A nanobody against an Acidimicrobiales acyl carrier protein

The target is an acyl carrier protein from Acidimicrobiales, with the sequence: MSDDTFAWVRAQLAGVLGLPEDDIARGSRLADDLDADSIDLIEVVNKAEVAFGIEIPEDDLYDIESVDEFVQLVDARRTDA

The starting nanobody, numbered sequentially along its chain, is: QVQLQESGGGLVQAGGSLRLSCAASGSSSRVIEMGWYRQAPGKQRELLASIDLFMRKKYADSVKDRFTISRDNAKNTVYLQINSLKPEDTAVYYCNSLRFSPAQGYEEYWGQGTQVTVSS

Computed backbone of the complex, before any changes:
């Protein structure tokens, strides 16, 4: 679990959600804590795919609840690329 | 293009139950939300239930205690369990999906519908 990936994801979530980066922790729940909706998550997914040249399978997104779970998913795809 | 196919409709006695299925296929887009609507003759299409990417569910008040939406992530299939059916539930039931792709943006897709007929 790369600190680099977390820092990047936190910055994107902050921009998409209009939140300070300091309000976003690995344990934050995307919907319940940060008030993200499905559109917000898909926007960050698309940004990650472009920024890192990866593909994130749709099936992997359905179980994502927390920031850390999403970071792990992005890390896994970056390692496979 | 996304294709949605409903199944599970039919003729059922009042008080009975059906399980409707909606399978999605052929897509380069990502699901945002899937849902079920119905339309009776001469009436407007009404939303019954939806489920989003976070598995959060919403229901119309008229069906909240009788209908249940669920999703099978591995098969991209959404279900609607419809219990305690009444003659006024007679309608064509439609599956709907809101999707996003970079090339197309946000798009809404509909299935062709499955008839549910509830006899008294």

All structures and changes in binding described here are predictions, not measurements.

1. Introduced into the starting design, Asp52Tyr produces a predicted loss in binding. The binder's Asp52, in CDR2, only grazes the target's Ser38, and with tyrosine there the complex cannot be modelled reliably. The ring may be too bulky for this spot. The starting design remains the working design.

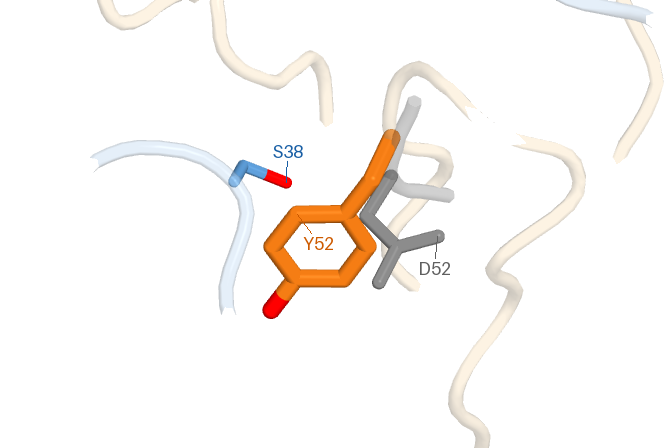
Asp52Tyr beside the target's Ser38, with the old side chain in gray, the new one in orange and target residues in blue. Each close-up shows one of several predicted models, with close polar atoms joined by dashes; the discussion ignores those that don't recur across predictions.

2. With Leu53Glu, Phe100Ile and Tyr106Leu together, predicted engagement of the target wanes sharply. The binder's Leu53 lies against the target's Ser38, Leu41, Ile42 and Tyr62, while in CDR3 Phe100 meets Ile42 and Asn46, and Tyr106 meets Ile39. The variant has no dependable binding mode and is dropped. Burying a carboxylate among greasy side chains is a plausible cause, but the loss of the CDR3 rings could also contribute.

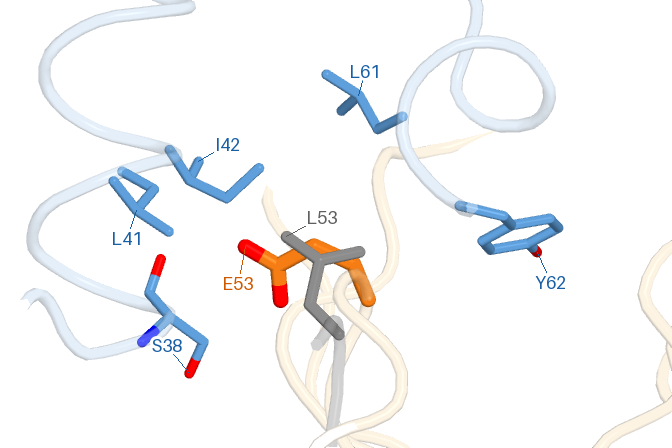
Leu53Glu with the target's Ser38, Leu41, Ile42, Leu61 and Tyr62.

3. What Phe54Asn does is greatly reduce predicted binding. The CDR2 phenylalanine nestles among the target's Leu30, Ala31, Asp37, Ser38 and Leu41, and without it no trustworthy complex emerges. A small polar amide probably cannot fill the largely nonpolar space that the ring occupies. Phe54 stays.

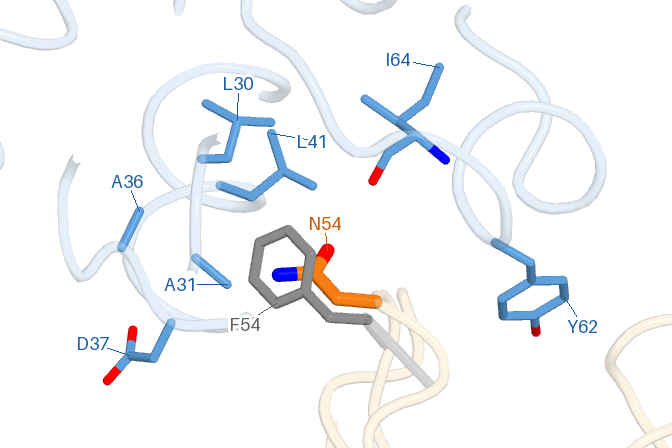
Phe54Asn with the target's Leu30, Ala31, Ala36, Asp37, Leu41, Tyr62 and Ile64.

4. Arg30His renders the binder neither more nor less potent in the prediction. Arg30, in CDR1, rests on the target's Ile42, forms a salt bridge with Glu49 and hydrogen-bonds to the backbone of Ile56. Histidine keeps the Ile42 contact and hydrogen-bonds to Glu49. Meanwhile the target's Glu58 loses a backbone hydrogen bond from the binder's Val31 but gains a salt bridge with Arg99. These exchanges appear to balance, and the mutation is not kept.

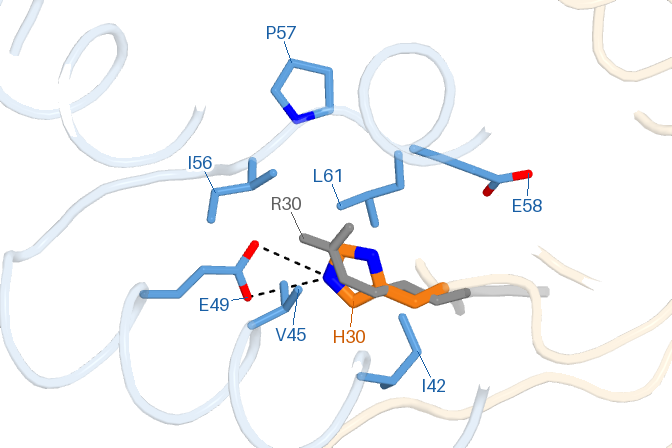
Arg30His with the target's Ile42, Val45, Glu49, Ile56, Pro57, Glu58 and Leu61.

5. Gln104Arg, when placed in the working design, leaves predicted binding about where it was. Neither side chain at this CDR3 position makes lasting contact with the target. Although the target is acidic, a positive charge with no partner seems to add little, and Gln104 stays.

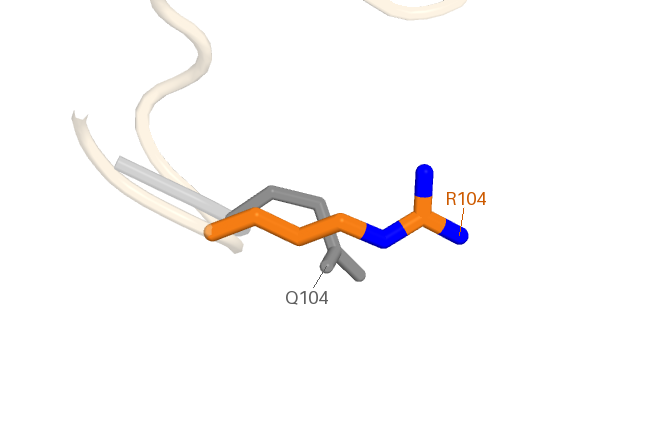
Gln104Arg, with no target residue near enough to be drawn.

6. Introduced together, Arg30Leu, Asp52Tyr and Phe100Leu produce a loss in predicted binding. Leucine cannot reproduce the polar bonds from the binder's Arg30 to the target's Glu49 and Ile56, and it replaces the Phe100 ring over Ile42 and Asn46. The new contacts cannot be placed with confidence. Asp52Tyr is unfavorable alone, so this result says little about either leucine. The variant is set aside.

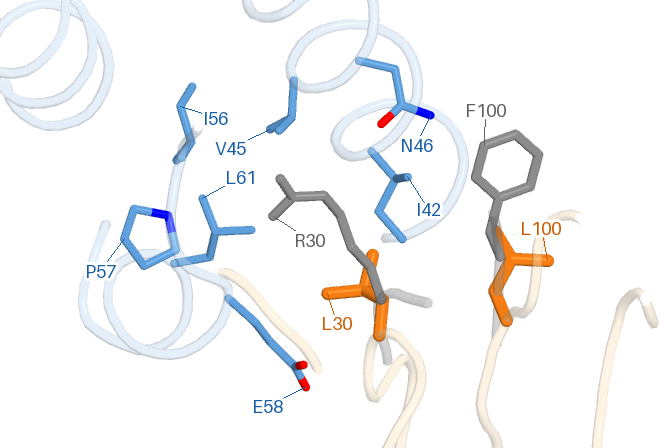
Arg30Leu and Phe100Leu with the target's Ile42, Val45, Asn46, Ile56, Pro57, Glu58 and Leu61.

7. For the variant carrying Arg56Glu, Arg99Gln and Phe100Leu, computed engagement falls steeply. The binder's Arg56 only skims the target's Ala31, Ala36 and Asp37, Arg99 has no stable partner, and Phe100 covers Ile42 and Asn46. No reliable complex is found. Removing positive charges and adding a negative one may repel this acidic target, although that effect cannot be separated from the change at position 100. None of the mutations is retained.

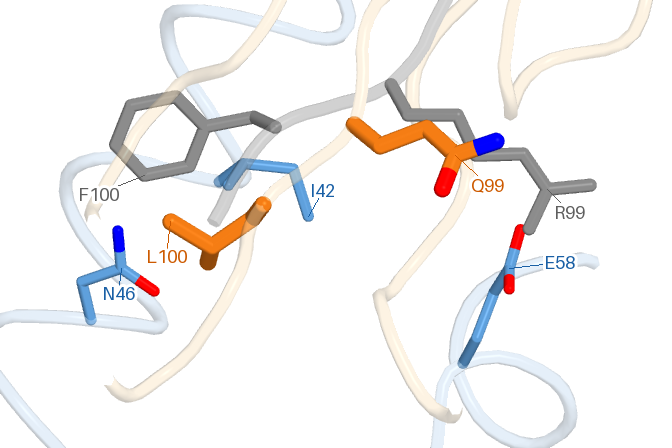
Phe100Leu and Arg99Gln with the target's Ile42, Asn46 and Glu58.

8. What Ile32Val does, basically, is leave predicted binding as it was. The shorter CDR1 side chain gives up packing against the target's Ser38 but still touches Ile39, and the backbone hydrogen bond to Ser38 survives. The extra methyl group therefore seems dispensable. The working design keeps Ile32.

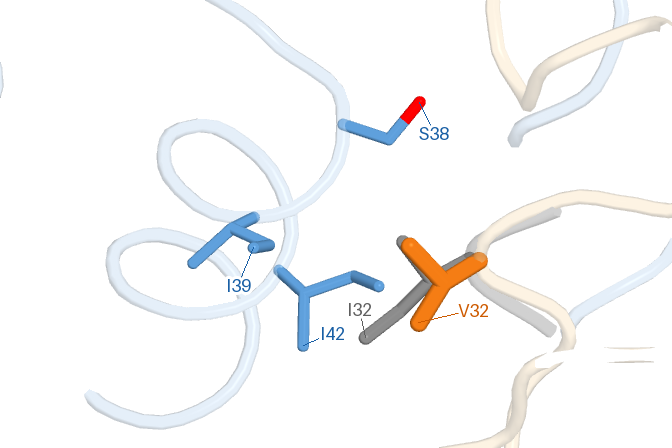
Ile32Val with the target's Ser38, Ile39 and Ile42.

9. Arg30Val, Arg56Val and Phe100Thr together render the binder less potent in the prediction. They remove the binder's salt bridge to the target's Glu49, a positive charge near Asp37 and the ring on Ile42. How the variant would sit is uncertain. Short, branched side chains may lack the reach of the originals, but no single mutation can be blamed, and all are discarded.

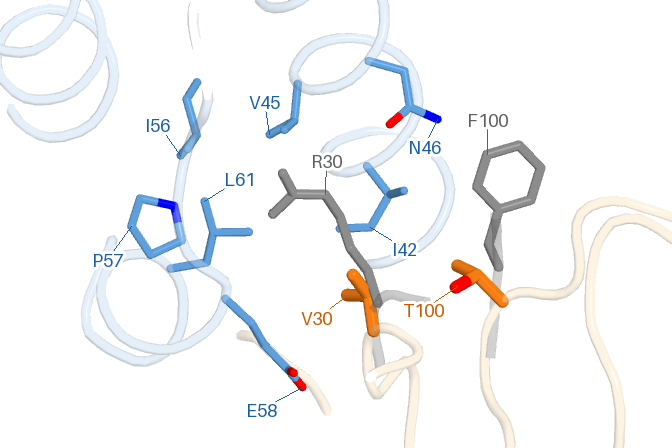
Arg30Val and Phe100Thr with the target's Ile42, Val45, Asn46, Ile56, Pro57, Glu58 and Leu61.

10. Tyr106Phe, placed in the working design, leaves computed binding essentially unchanged. Either CDR3 ring leans on the target's Ile39, which suggests that the hydroxyl contributes little. The binder's Ile32 picks up a contact with the target's Ile42 without evident benefit, and Tyr106 is retained.

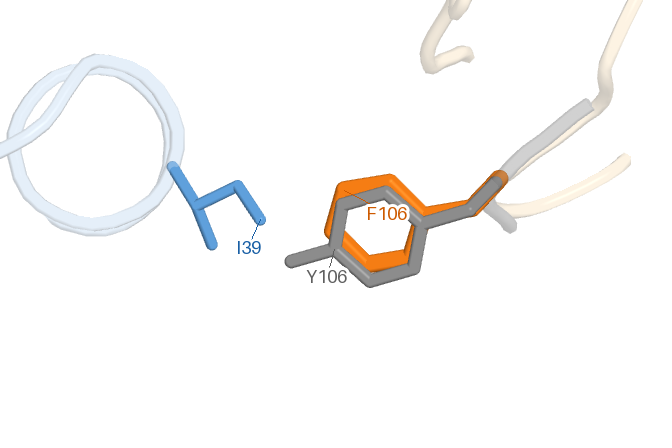
Tyr106Phe beside the target's Ile39.

11. Introduced into the working design, Met55Gly produces a large predicted gain in binding. The CDR2 methionine barely reaches the target's Tyr62, and glycine only brushes Asp63, so the telling changes lie elsewhere. The binder's Leu53 now meets the target's Leu61, Phe54 reaches Ala36, and framework Arg71 forms a salt bridge with Asp63, although Phe100 loses Asn46. Glycine's small size or backbone freedom probably lets CDR2 settle more closely against the target. This variant becomes the working design.

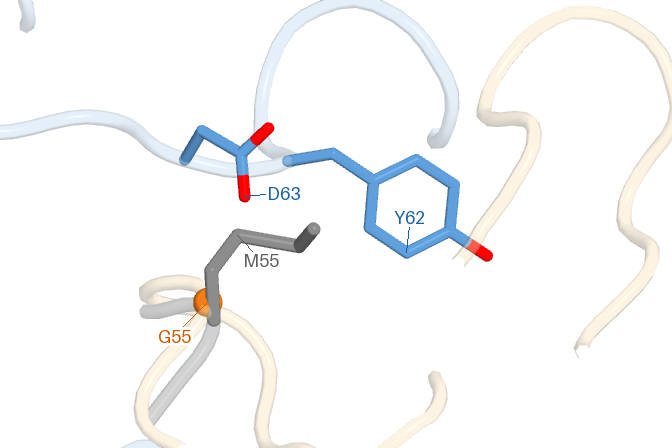
Met55Gly with the target's Tyr62 and Asp63.

12. Predicted engagement by the Ser101Asp variant persists unchanged. Neither serine nor aspartate at this CDR3 position holds a contact with the target, which may explain why an added negative charge is tolerated here. The mutation is not carried forward.

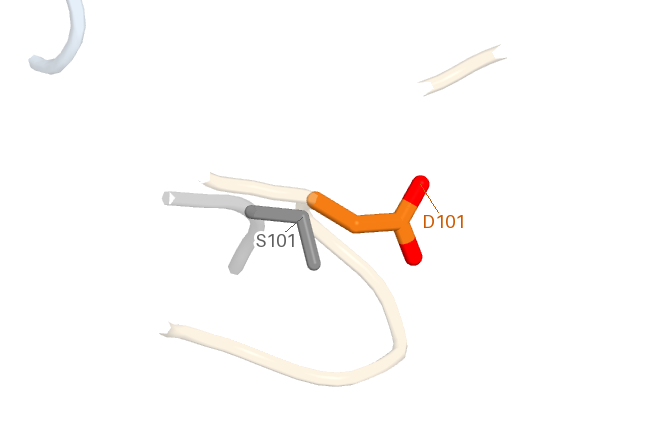
Ser101Asp, with no target residue near enough to be drawn.

13. What Val31Pro, Phe54Tyr and Phe100Trp do together is reduce predicted binding. Proline touches the target's Glu58 and Tyr62 but lacks the amide hydrogen of Val31, and the backbone hydrogen bond to Glu58 disappears. Tyr54 keeps the phenylalanine's contacts and adds a hydrogen bond to the backbone of the target's Asp37, while Trp100 stays on Ile42. The binder's Leu53 also slips off Leu41. The lost backbone bond is a reasonable suspect, though it is not tested alone. The working design stands.

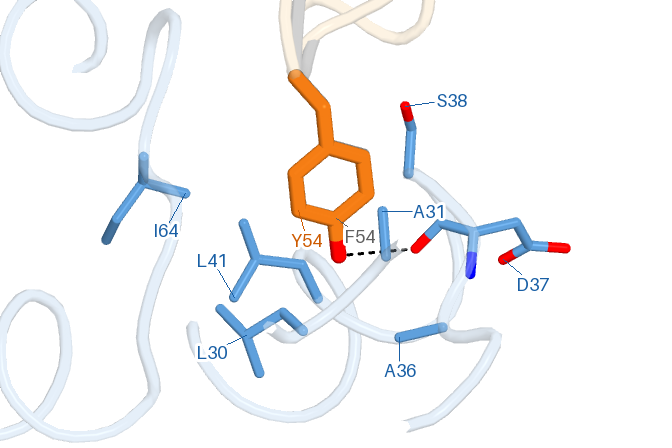
Phe54Tyr with the target's Leu30, Ala31, Ala36, Asp37, Ser38, Leu41 and Ile64.

14. Tyr106Phe, now alongside Gly55, makes the binder neither more nor less potent by prediction. The ring again rests on the target's Ile39 with or without its hydroxyl, consistent with a mainly hydrophobic contact. Tyr106 stays.

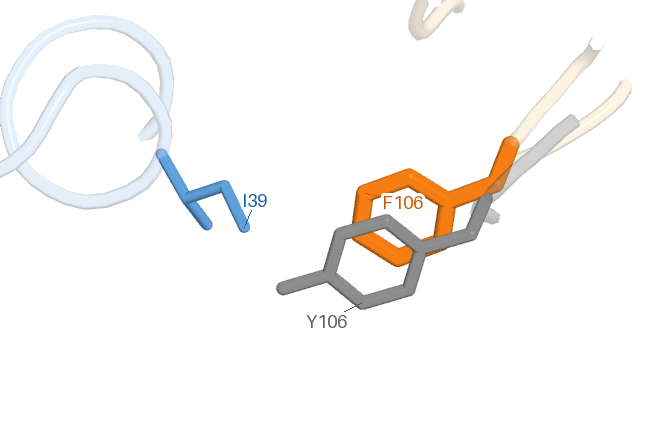
Tyr106Phe and the target's Ile39.

15. Arg30His, Phe100Met and Pro102Lys, when placed in the working design, favorably shift predicted binding. By now the binder's Arg30 forms salt bridges with the target's Glu49 and Glu58. His30 hydrogen-bonds to both instead and keeps the packing on Ile42, Val45 and Leu61, but loses the bond to Ile56. Met100 holds Ile42 and extends to Glu43. Lys102 retains proline's contact with Asn46 and adds a salt bridge to Glu49. Elsewhere, the binder's Ile32 gains Ile42, and Leu53 stops packing against Ser38. Lysine may supply the charge pairing that histidine gives up, but the credit belongs to the set, which is carried forward whole.

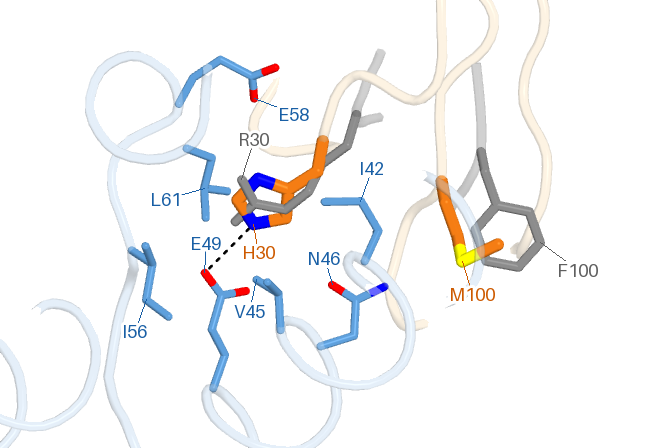
Arg30His and Phe100Met with the target's Ile42, Val45, Asn46, Glu49, Ile56, Glu58 and Leu61.

16. Introduced into this working design, Gly55Phe produces a large loss in predicted binding. The new ring lies against the target's Tyr62, but the binder's Leu53 loses its backbone hydrogen bond with Asp63, and Phe54 pulls away from Ala36 and Ile64. Leu53 regains Ser38, and Arg56 bonds to the target's Ala31 and Asp32, without making up the difference. As with methionine, a bulky side chain here seems to keep CDR2 from seating well. Gly55 stays.

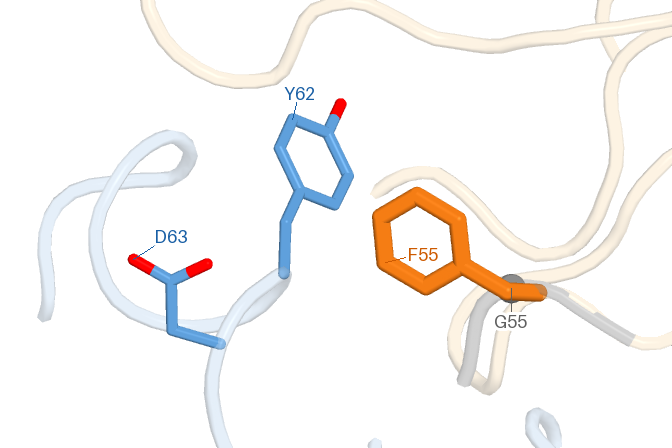
Gly55Phe with the target's Tyr62 and Asp63.

17. With Phe54Tyr alone, modelled engagement holds steady. Tyrosine keeps the contacts with the target's Leu30, Ala31, Ala36, Asp37, Leu41 and Ile64 and adds a hydrogen bond to the backbone of Ala36. The ring appears to be what matters, with the new bond perhaps only repaying the cost of burying a hydroxyl. Phe54 is retained.

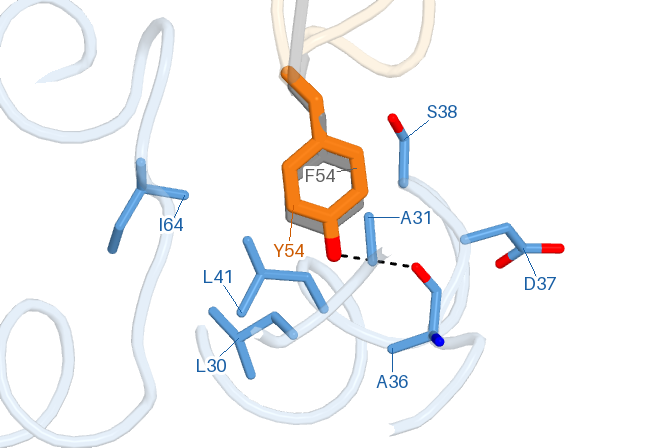
Phe54Tyr among the target's Leu30, Ala31, Ala36, Asp37, Ser38, Leu41 and Ile64.

The best design overall is variant 15, which carries Arg30His, Met55Gly, Phe100Met and Pro102Lys. It is predicted to bind far better than the start, with moderate confidence in the modelled interface. Its sequence is: QVQLQESGGGLVQAGGSLRLSCAASGSSSHVIEMGWYRQAPGKQRELLASIDLFGRKKYADSVKDRFTISRDNAKNTVYLQINSLKPEDTAVYYCNSLRMSKAQGYEEYWGQGTQVTVSS

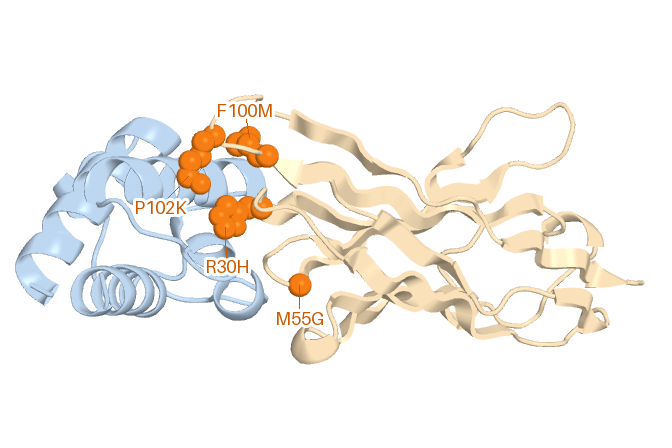
The final complex, with the target in pale blue, the binder in pale orange and the side chains that differ from the start as orange spheres.

For this target, the predictions most clearly favor an aromatic residue at binder position 54, phenylalanine or tyrosine, set among the target's Leu30, Leu41 and Ile64, with glycine next to it at 55. That arrangement accompanies close contact with the target's Tyr62 and Asp63 through the binder's Leu53 and framework Arg71 and Asn73. Nonpolar side chains at binder positions 32, 53, 100 and 106 cover the helix bearing the target's Ile39, Leu41 and Ile42. Valine serves as well as isoleucine at 32, and phenylalanine as well as tyrosine at 106.

The target's Glu49 and Glu58 appear to suit hydrogen-bond donors and positive charges that can reach them: histidine or arginine at binder position 30, Arg99, Lys102 and the backbone of Val31. Lys102 and Met100 are supported only in combination with His30, and the charges tried away from the interface, at 101 and 104, make no clear difference.

The predictions disfavor tyrosine at 52, a small polar residue such as asparagine at 54, and bulk at 55. On weaker evidence from combined mutations, they also argue against glutamate at 53 or 56, aliphatic residues at 30 and proline at 31.